The target is a phage tail assembly protein from Pasteurellaceae.

Target sequence: MSNQAVETLKNLRVYTTYQLKHPVDLADGTRLTEINLRRLKGKDLGDFEEKRLDSKHEYQMVKFFVNRLSNLTFEDIDELDGIDINGLTVLIVDLLLEGKPKASES

Starting antibody Fv, numbered sequentially along each chain: VH: QITLKESGPTLVKPTQTLTLTCTFSGFSLSTSDYAVSWIRQPPGKALEWLASIFSDDEKDNNPSLKSRLTVTKDTSKNQVVLTMTNMDPVDTATYYCARMDHRNYRGNIFDIWGQGTLVTVSS VL: DIQMTQSPSSLSTSVGDRVTITCRASQDVIVYLAWYQQKPGKAPKLLIYAAKYLQSGVASRFSGSGSGTDFTFTISSLQPEDVATYFCQQSGGDPLTFGQGTKLEIK

Modelled complex:
């Protein structure tokens, strides 16, 4: 299936969406403007723990979860703008900390 | 209960070497979740991170002080030792050891601090 | 080094008032920003990590927000025990650096 067809089918499982500030043209000829992510599952966390990564491996963490939770390849992720990698990091950190007490604004 | 405590001299003369010991309890440096760090605070000034030592014996030093700092650990005694050479009056500060949570997404934060020890450098 | 600029440097306000302190990083630190409280003669106490998450045991009147370079710390209703100096700390880049601090007093 094309990336567009897969993205349409995945909308039933989409938990959150990241809008790219800098869209990219993927190797398959499609233009990526957003990344749809599903919810984390226990297997995703377990598989990540087996990698034994720490704070020195932030980009590896981001690549792991974006690849696992979306339809992007590692090569696709490597083509994203640095500003968008930082934005995805924010979103991934929020997903990993979901359920922890947040300090609400106001 | 998790505690850290700094010990060592409170008065050092210029050019001498400072050696401070951090003794901690309630956690171990045998796991990859935590590190022990040294942070100092000159009177009335901002905190300055000095060095961290990790469970795998990796160390990070503040580049501005790297040639002057040595950090070592003795995991069997739950101790970390900071050595700082060629002390100068500008190095007068309260020296803290702290536990650093260095897991991903937690962001290298200092969740437990020792009480601190004031080190004065003067002739 | 990533410089952390806090604003204001000092603040005097009344019990029950909303307090807002800002922290600006000279480079993008993503969400790797923490807030500490330091009372005179004491070690700092961690309040907020990853920009907006409460450390265990910290009162819910403390909050944080922001990402990238601009971060805000808020006390929703100032209490007498909140008199302290507040610091931000980044860990988005090496070396780890702290803001100069904001001294908070009660009128």

All structures and effects described here were predicted by computation rather than measured.

## Round 1

The first mutations were heavy Phe54Tyr + Asn104Ile. Phe54 lay against target Lys56, while Asn104, in CDR-H3, hydrogen-bonded to the target Asp54 backbone and touched Ser55 and Met61. The modelled interaction was essentially unchanged, so the starting design remained the reference. Tyr54 made no steady contact, and Ile104 traded the hydrogen bond for target Phe48. Gains and losses may have cancelled.

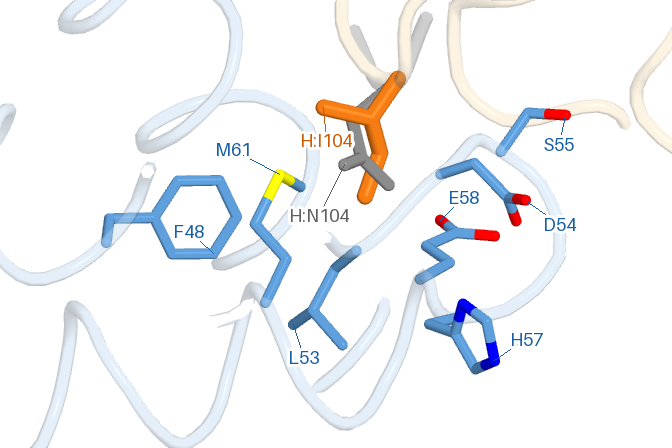
Heavy Asn104Ile, with the old side chain gray, the new one orange, and target residues including Phe48, Asp54 and Met61 blue. Here and below, any dashes link polar atoms that lie close in one sampled model; the description keeps to bonds found in a majority of the models.

## Round 2

Heavy Tyr105Leu + light Val31Phe + light Lys52Arg altered three contacts with a target helix: Tyr105 with Val93, Leu96 and Leu97, Val31 with Val90 and Val93, and Lys52 with Asp94. The combination was predicted to weaken binding greatly. No reliable pose emerged to show why.

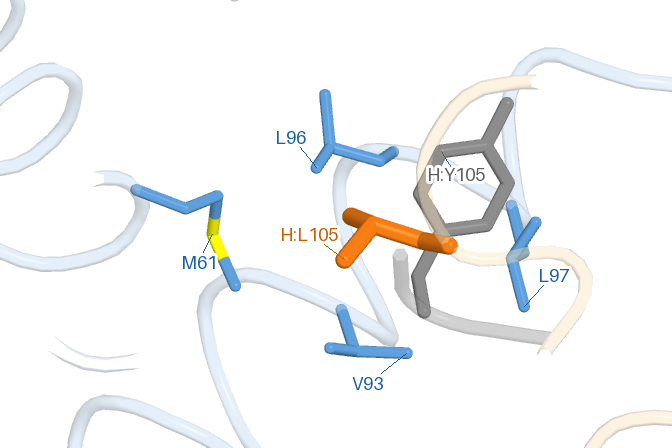
Heavy Tyr105Leu beside target Met61, Val93, Leu96 and Leu97.

## Round 3

Heavy Asn104Gln + light Tyr53Arg lengthened the amide beside target Asp54 and replaced a ring that hydrogen-bonded to target Asp94 and touched Leu97 and Lys102. This was computed to be highly unfavorable. The antibody could not be placed confidently, leaving the cause unresolved.

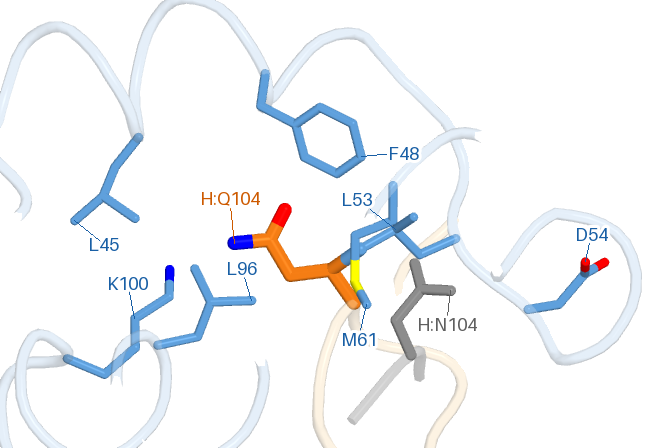
Heavy Asn104Gln near target Phe48, Leu53, Asp54 and Met61.

## Round 4

Light Ala50Leu enlarged a CDR-L2 residue that grazed target Val93 and Leu97. Predicted binding hardly moved, and the mutation was dropped. Leucine still only brushed those residues, while heavy Tyr105 lost target Val93 and light Tyr49 lost target Leu97. The extra bulk apparently added no useful packing.

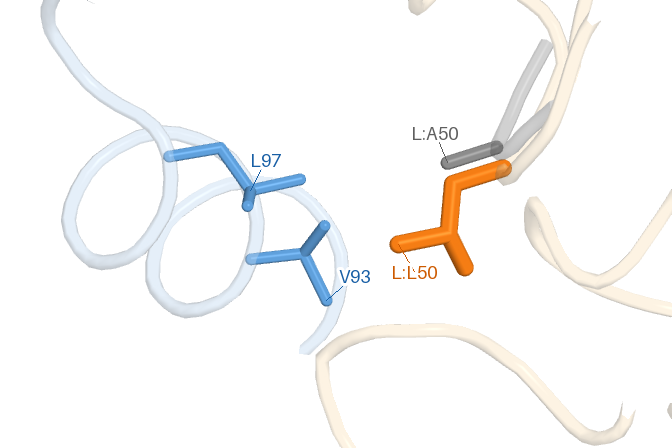
Light Ala50Leu beside target Val93 and Leu97.

## Round 5

Next came heavy Asp60Gln + heavy Asn104Val + light Ile30Gln. Asp60 skimmed target Lys56, Asn104 bonded to target Asp54, and Ile30 rested on target Asn86 and Thr89. The modelled interaction got weaker, with a pose too uncertain to explain the loss.

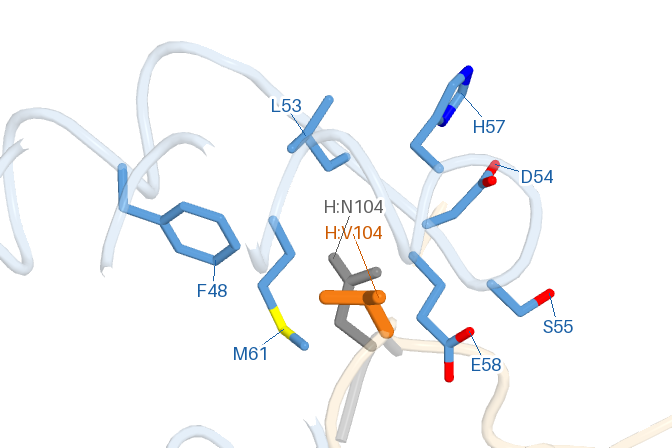
Heavy Asn104Val near target Phe48, Asp54, Ser55 and Met61.

## Round 6

Heavy Arg103Lys + Asn104Pro changed adjacent CDR-H3 residues. Arg103 scarcely reached target Ser55, whereas Asn104 met target Asp54, Ser55 and Met61. The modelled interaction got much stronger, and this variant became the reference.

Lys103 formed a salt bridge with target Glu49. Pro104 gave up the hydrogen bond but nestled against target Phe48, Leu53, Asp54 and Met61. Heavy Tyr105 gained target Phe48 and Met61 while losing Val93. Proline's nonpolar ring and restricted backbone probably suited this largely hydrophobic patch, although the two mutations were not separated.

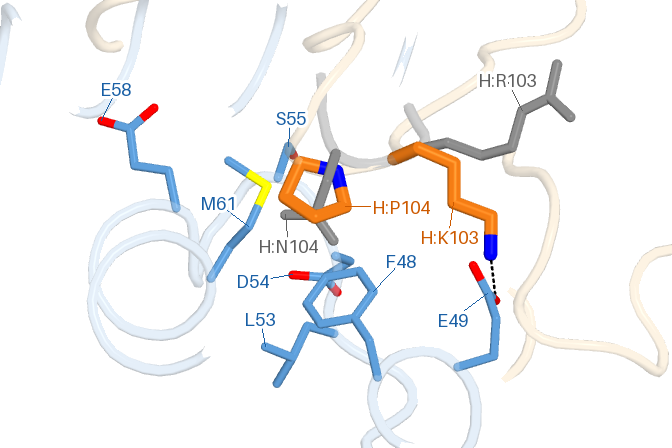
Heavy Arg103Lys + Asn104Pro with target Phe48, Glu49, Leu53 and Met61.

## Round 7

Heavy Asn108Thr + light Tyr32Lys replaced a hydrogen-bond partner of target Ser55 and a ring lying on target Glu58 and Thr89. The pair was computed to be unfavorable. Thr108 kept the bond, while Lys32 paired with target Glu58 and bonded to the Ser55 backbone, but left Thr89. These polar contacts may not have repaid the lost aromatic packing.

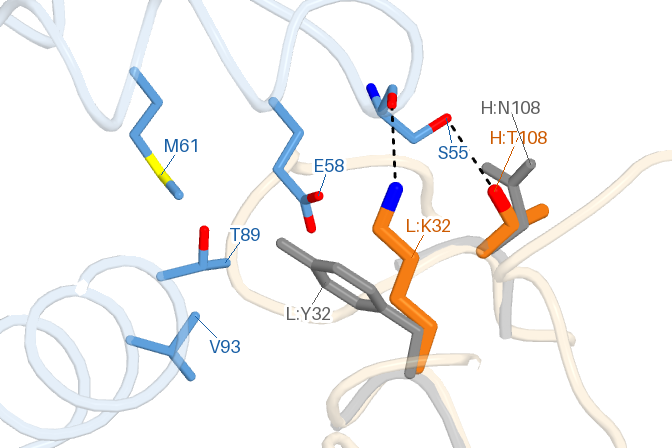
Heavy Asn108Thr + light Tyr32Lys with target Ser55, Glu58 and Thr89.

## Round 8

Heavy Arg106Lys exchanged one positive residue for another at a position without steady target contact. It was predicted to strengthen binding and joined the reference. Lys106 had no steady partner either, so the contacts did not explain the gain.

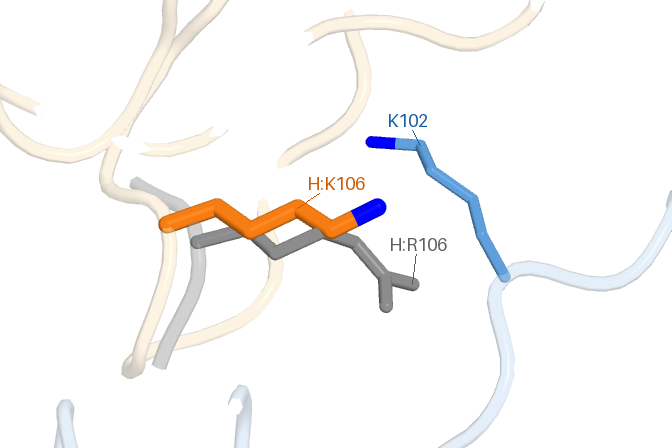
Heavy Arg106Lys shown with target Lys102.

## Round 9

Heavy His102Phe + Lys103Arg + Pro104Asn combined a new mutation with two reversions. His102 touched target Asp54 and shared a backbone hydrogen bond with Ser55, Lys103 now only grazed those two residues, and Pro104 occupied the hydrophobic patch. The modelled interaction got much weaker. Phe102 lost the backbone bond. Asn104 bonded to the target backbone but abandoned Phe48 and Leu53, and heavy Tyr105 lost target Phe48 and Met61. The reduced packing probably contributed.

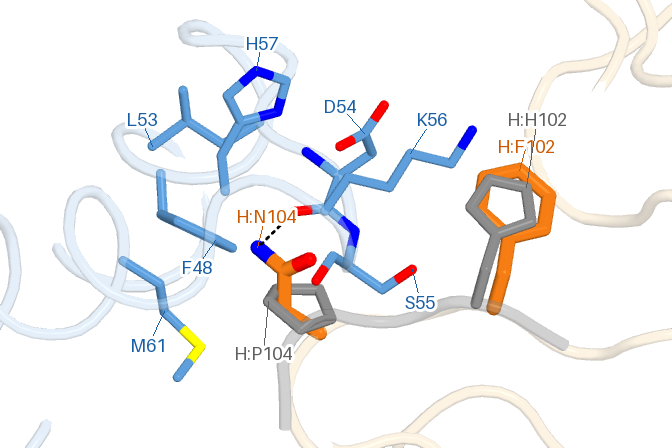
Heavy His102Phe + Pro104Asn near target Phe48, Leu53, Asp54 and Ser55.

## Round 10

In light Val29Ile + Val31Pro + Gly92His, only Val31 had held steady contacts, with target Val90 and Val93. The set was computed to be favorable and was carried forward. Ile29 made no steady contact, Pro31 kept valine's partners, and His92 added a hydrogen bond to target Glu58. That bond or a stiffer CDR-L1 could have helped.

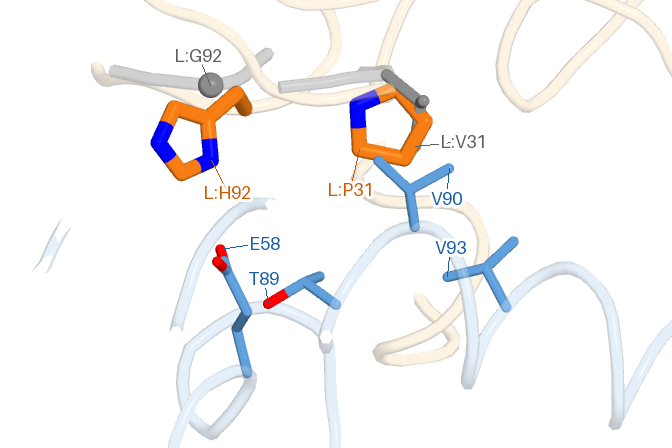
Light Val31Pro + Gly92His with target Glu58, Thr89, Val90 and Val93.

## Round 11

Heavy Asp60Lys reversed a charge that by now formed a salt bridge with target Lys56. Predicted binding stayed about level, and the reference stood. Lys60 found no steady partner, suggesting that the bridge had contributed little, as is common for exposed ion pairs.

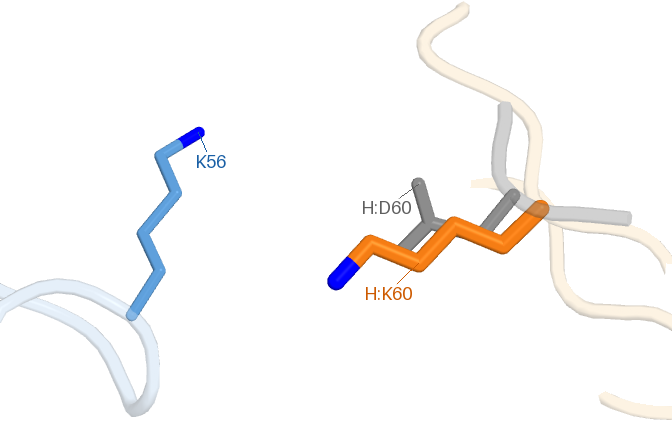
Heavy Asp60Lys shown with target Lys56.

## Round 12

This round tested heavy Gly107Pro + light Pro31Thr + light Tyr32Arg. Gly107 brushed target Ser55, Pro31 met target Val90 and Val93, and Tyr32 covered target Glu58 and Thr89. Binding was predicted to weaken sharply. Pro107 contacted target Ser55 and Arg32 paired with target Glu58, but CDR-L1 lost contacts with target Asn86, Thr89 and Val93, and heavy Asn108 lost its hydrogen bond. Again, a salt bridge seemed a poor substitute for packing.

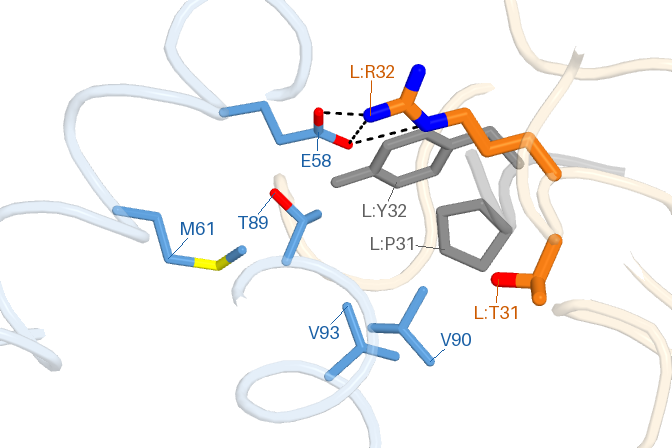
Light Pro31Thr + Tyr32Arg with target Glu58, Thr89, Val90 and Val93.

## Round 13

Heavy His102Leu removed the imidazole lying against target Asp54. The modelled interaction got weaker. The backbone bond to target Ser55 survived, but the Asp54 contact disappeared and heavy Tyr105 lost target Phe48. A polar ring probably suited the acidic neighbor better than a hydrocarbon did.

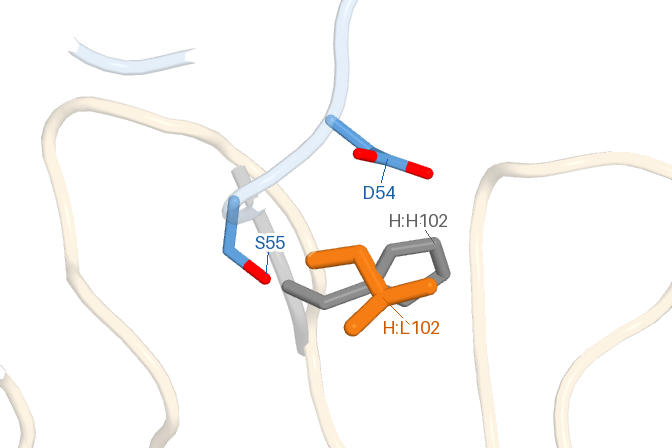
Heavy His102Leu beside target Asp54 and Ser55.

## Round 14

Heavy Tyr105His + heavy Gly107Pro + light Tyr53Asp replaced two tyrosines and the glycine near target Ser55. Tyr105 spanned target Phe48, Met61, Val93, Leu96 and Leu97, while Tyr53 engaged target Asp94 and Leu97. The result was computed to be very unfavorable. Without a dependable pose, lost hydrophobic coverage and repulsion from target Asp94 remained only possibilities.

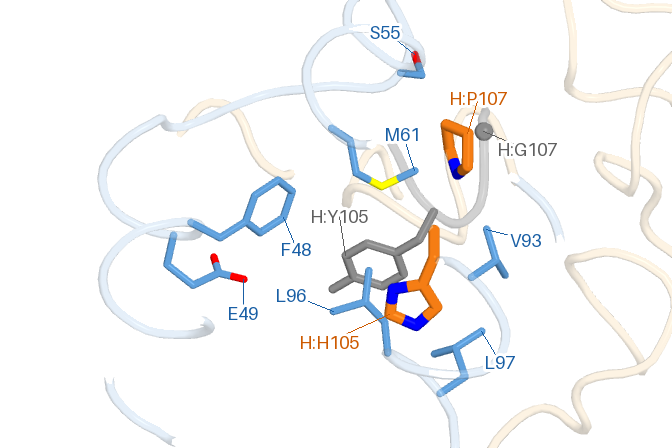
Heavy Tyr105His + Gly107Pro, laid onto the reference pose, with target Phe48, Ser55, Met61 and Leu97.

## Round 15

Heavy Pro104Ile + heavy Asn108Thr + light His92Tyr changed the residues facing the target's hydrophobic patch, Ser55 and Glu58, respectively. They were predicted to weaken binding substantially. Ile104 touched more of the target and Thr108 kept its bond, but heavy Tyr105 lost target Phe48 and Met61, and Tyr92 made no hydrogen bond to Glu58. Proline's value may have lain partly in positioning its neighbor.

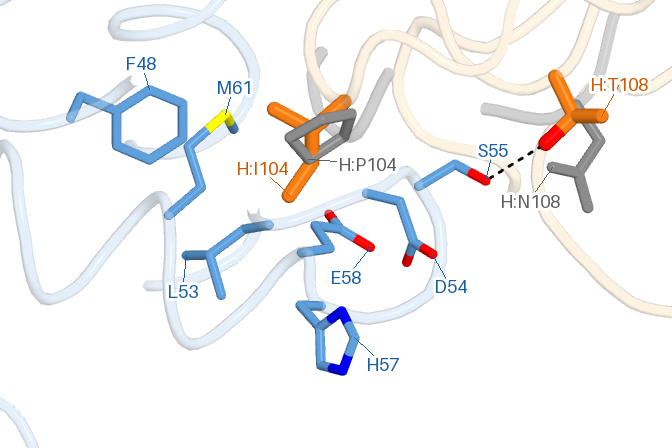
Heavy Pro104Ile + Asn108Thr near target Phe48, Ser55, Glu58 and Met61.

## Round 16

Heavy Pro104Asn + light Tyr32Lys put polar residues in place of the proline on the hydrophobic patch and the ring on target Glu58 and Thr89. The modelled interaction became far weaker. No trustworthy pose was found, though earlier rounds suggested that both mutations sacrificed packing.

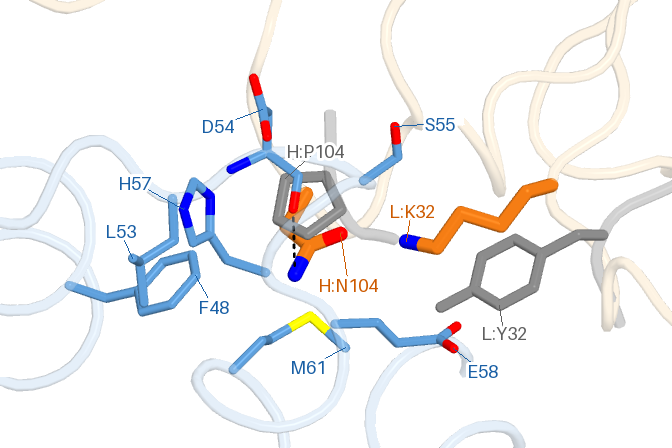
Heavy Pro104Asn + light Tyr32Lys with target Phe48, Leu53, Glu58 and Met61.

## The resulting design

The best design carried heavy Arg103Lys + Asn104Pro + Arg106Lys and light Val29Ile + Val31Pro + Gly92His. It was predicted to bind much more strongly than the starting antibody, with a confidently modelled interface.

Final sequence: VH: QITLKESGPTLVKPTQTLTLTCTFSGFSLSTSDYAVSWIRQPPGKALEWLASIFSDDEKDNNPSLKSRLTVTKDTSKNQVVLTMTNMDPVDTATYYCARMDHKPYKGNIFDIWGQGTLVTVSS VL: DIQMTQSPSSLSTSVGDRVTITCRASQDIIPYLAWYQQKPGKAPKLLIYAAKYLQSGVASRFSGSGSGTDFTFTISSLQPEDVATYFCQQSHGDPLTFGQGTKLEIK

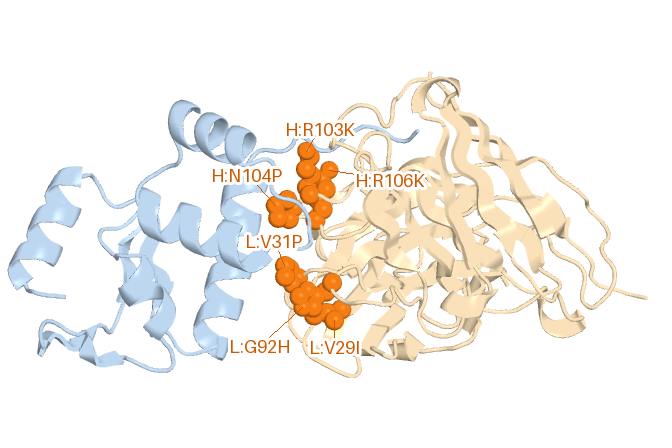
The final complex, with the target pale blue, the antibody pale orange and the mutated side chains as orange spheres.

The predictions favored nonpolar rings over the target's hydrophobic surface: heavy Pro104 against target Phe48, Leu53 and Met61, and heavy Tyr105 reaching from there to Val93, Leu96 and Leu97. Along that helix, the best design kept nonpolar light Ile30 and Pro31 and aromatic light Tyr32, Tyr49 and Tyr53.

Polar partners surrounded this packing. Heavy His102 and Asn108 met the target's Asp54–Ser55 loop, light His92 bonded to target Glu58, light Asp28 to target Asn86, and light Lys52 and Tyr53 to target Asp94. Lysine was preferred to arginine at heavy 106, while the charge at heavy 60 mattered little.

The predictions disfavored hydrophobic replacements for heavy His102, positive residues at light 32, and variants that gave up heavy Pro104, heavy Tyr105 or light Tyr53. Most of these warnings came from combined mutations, so they apply less certainly to any one position.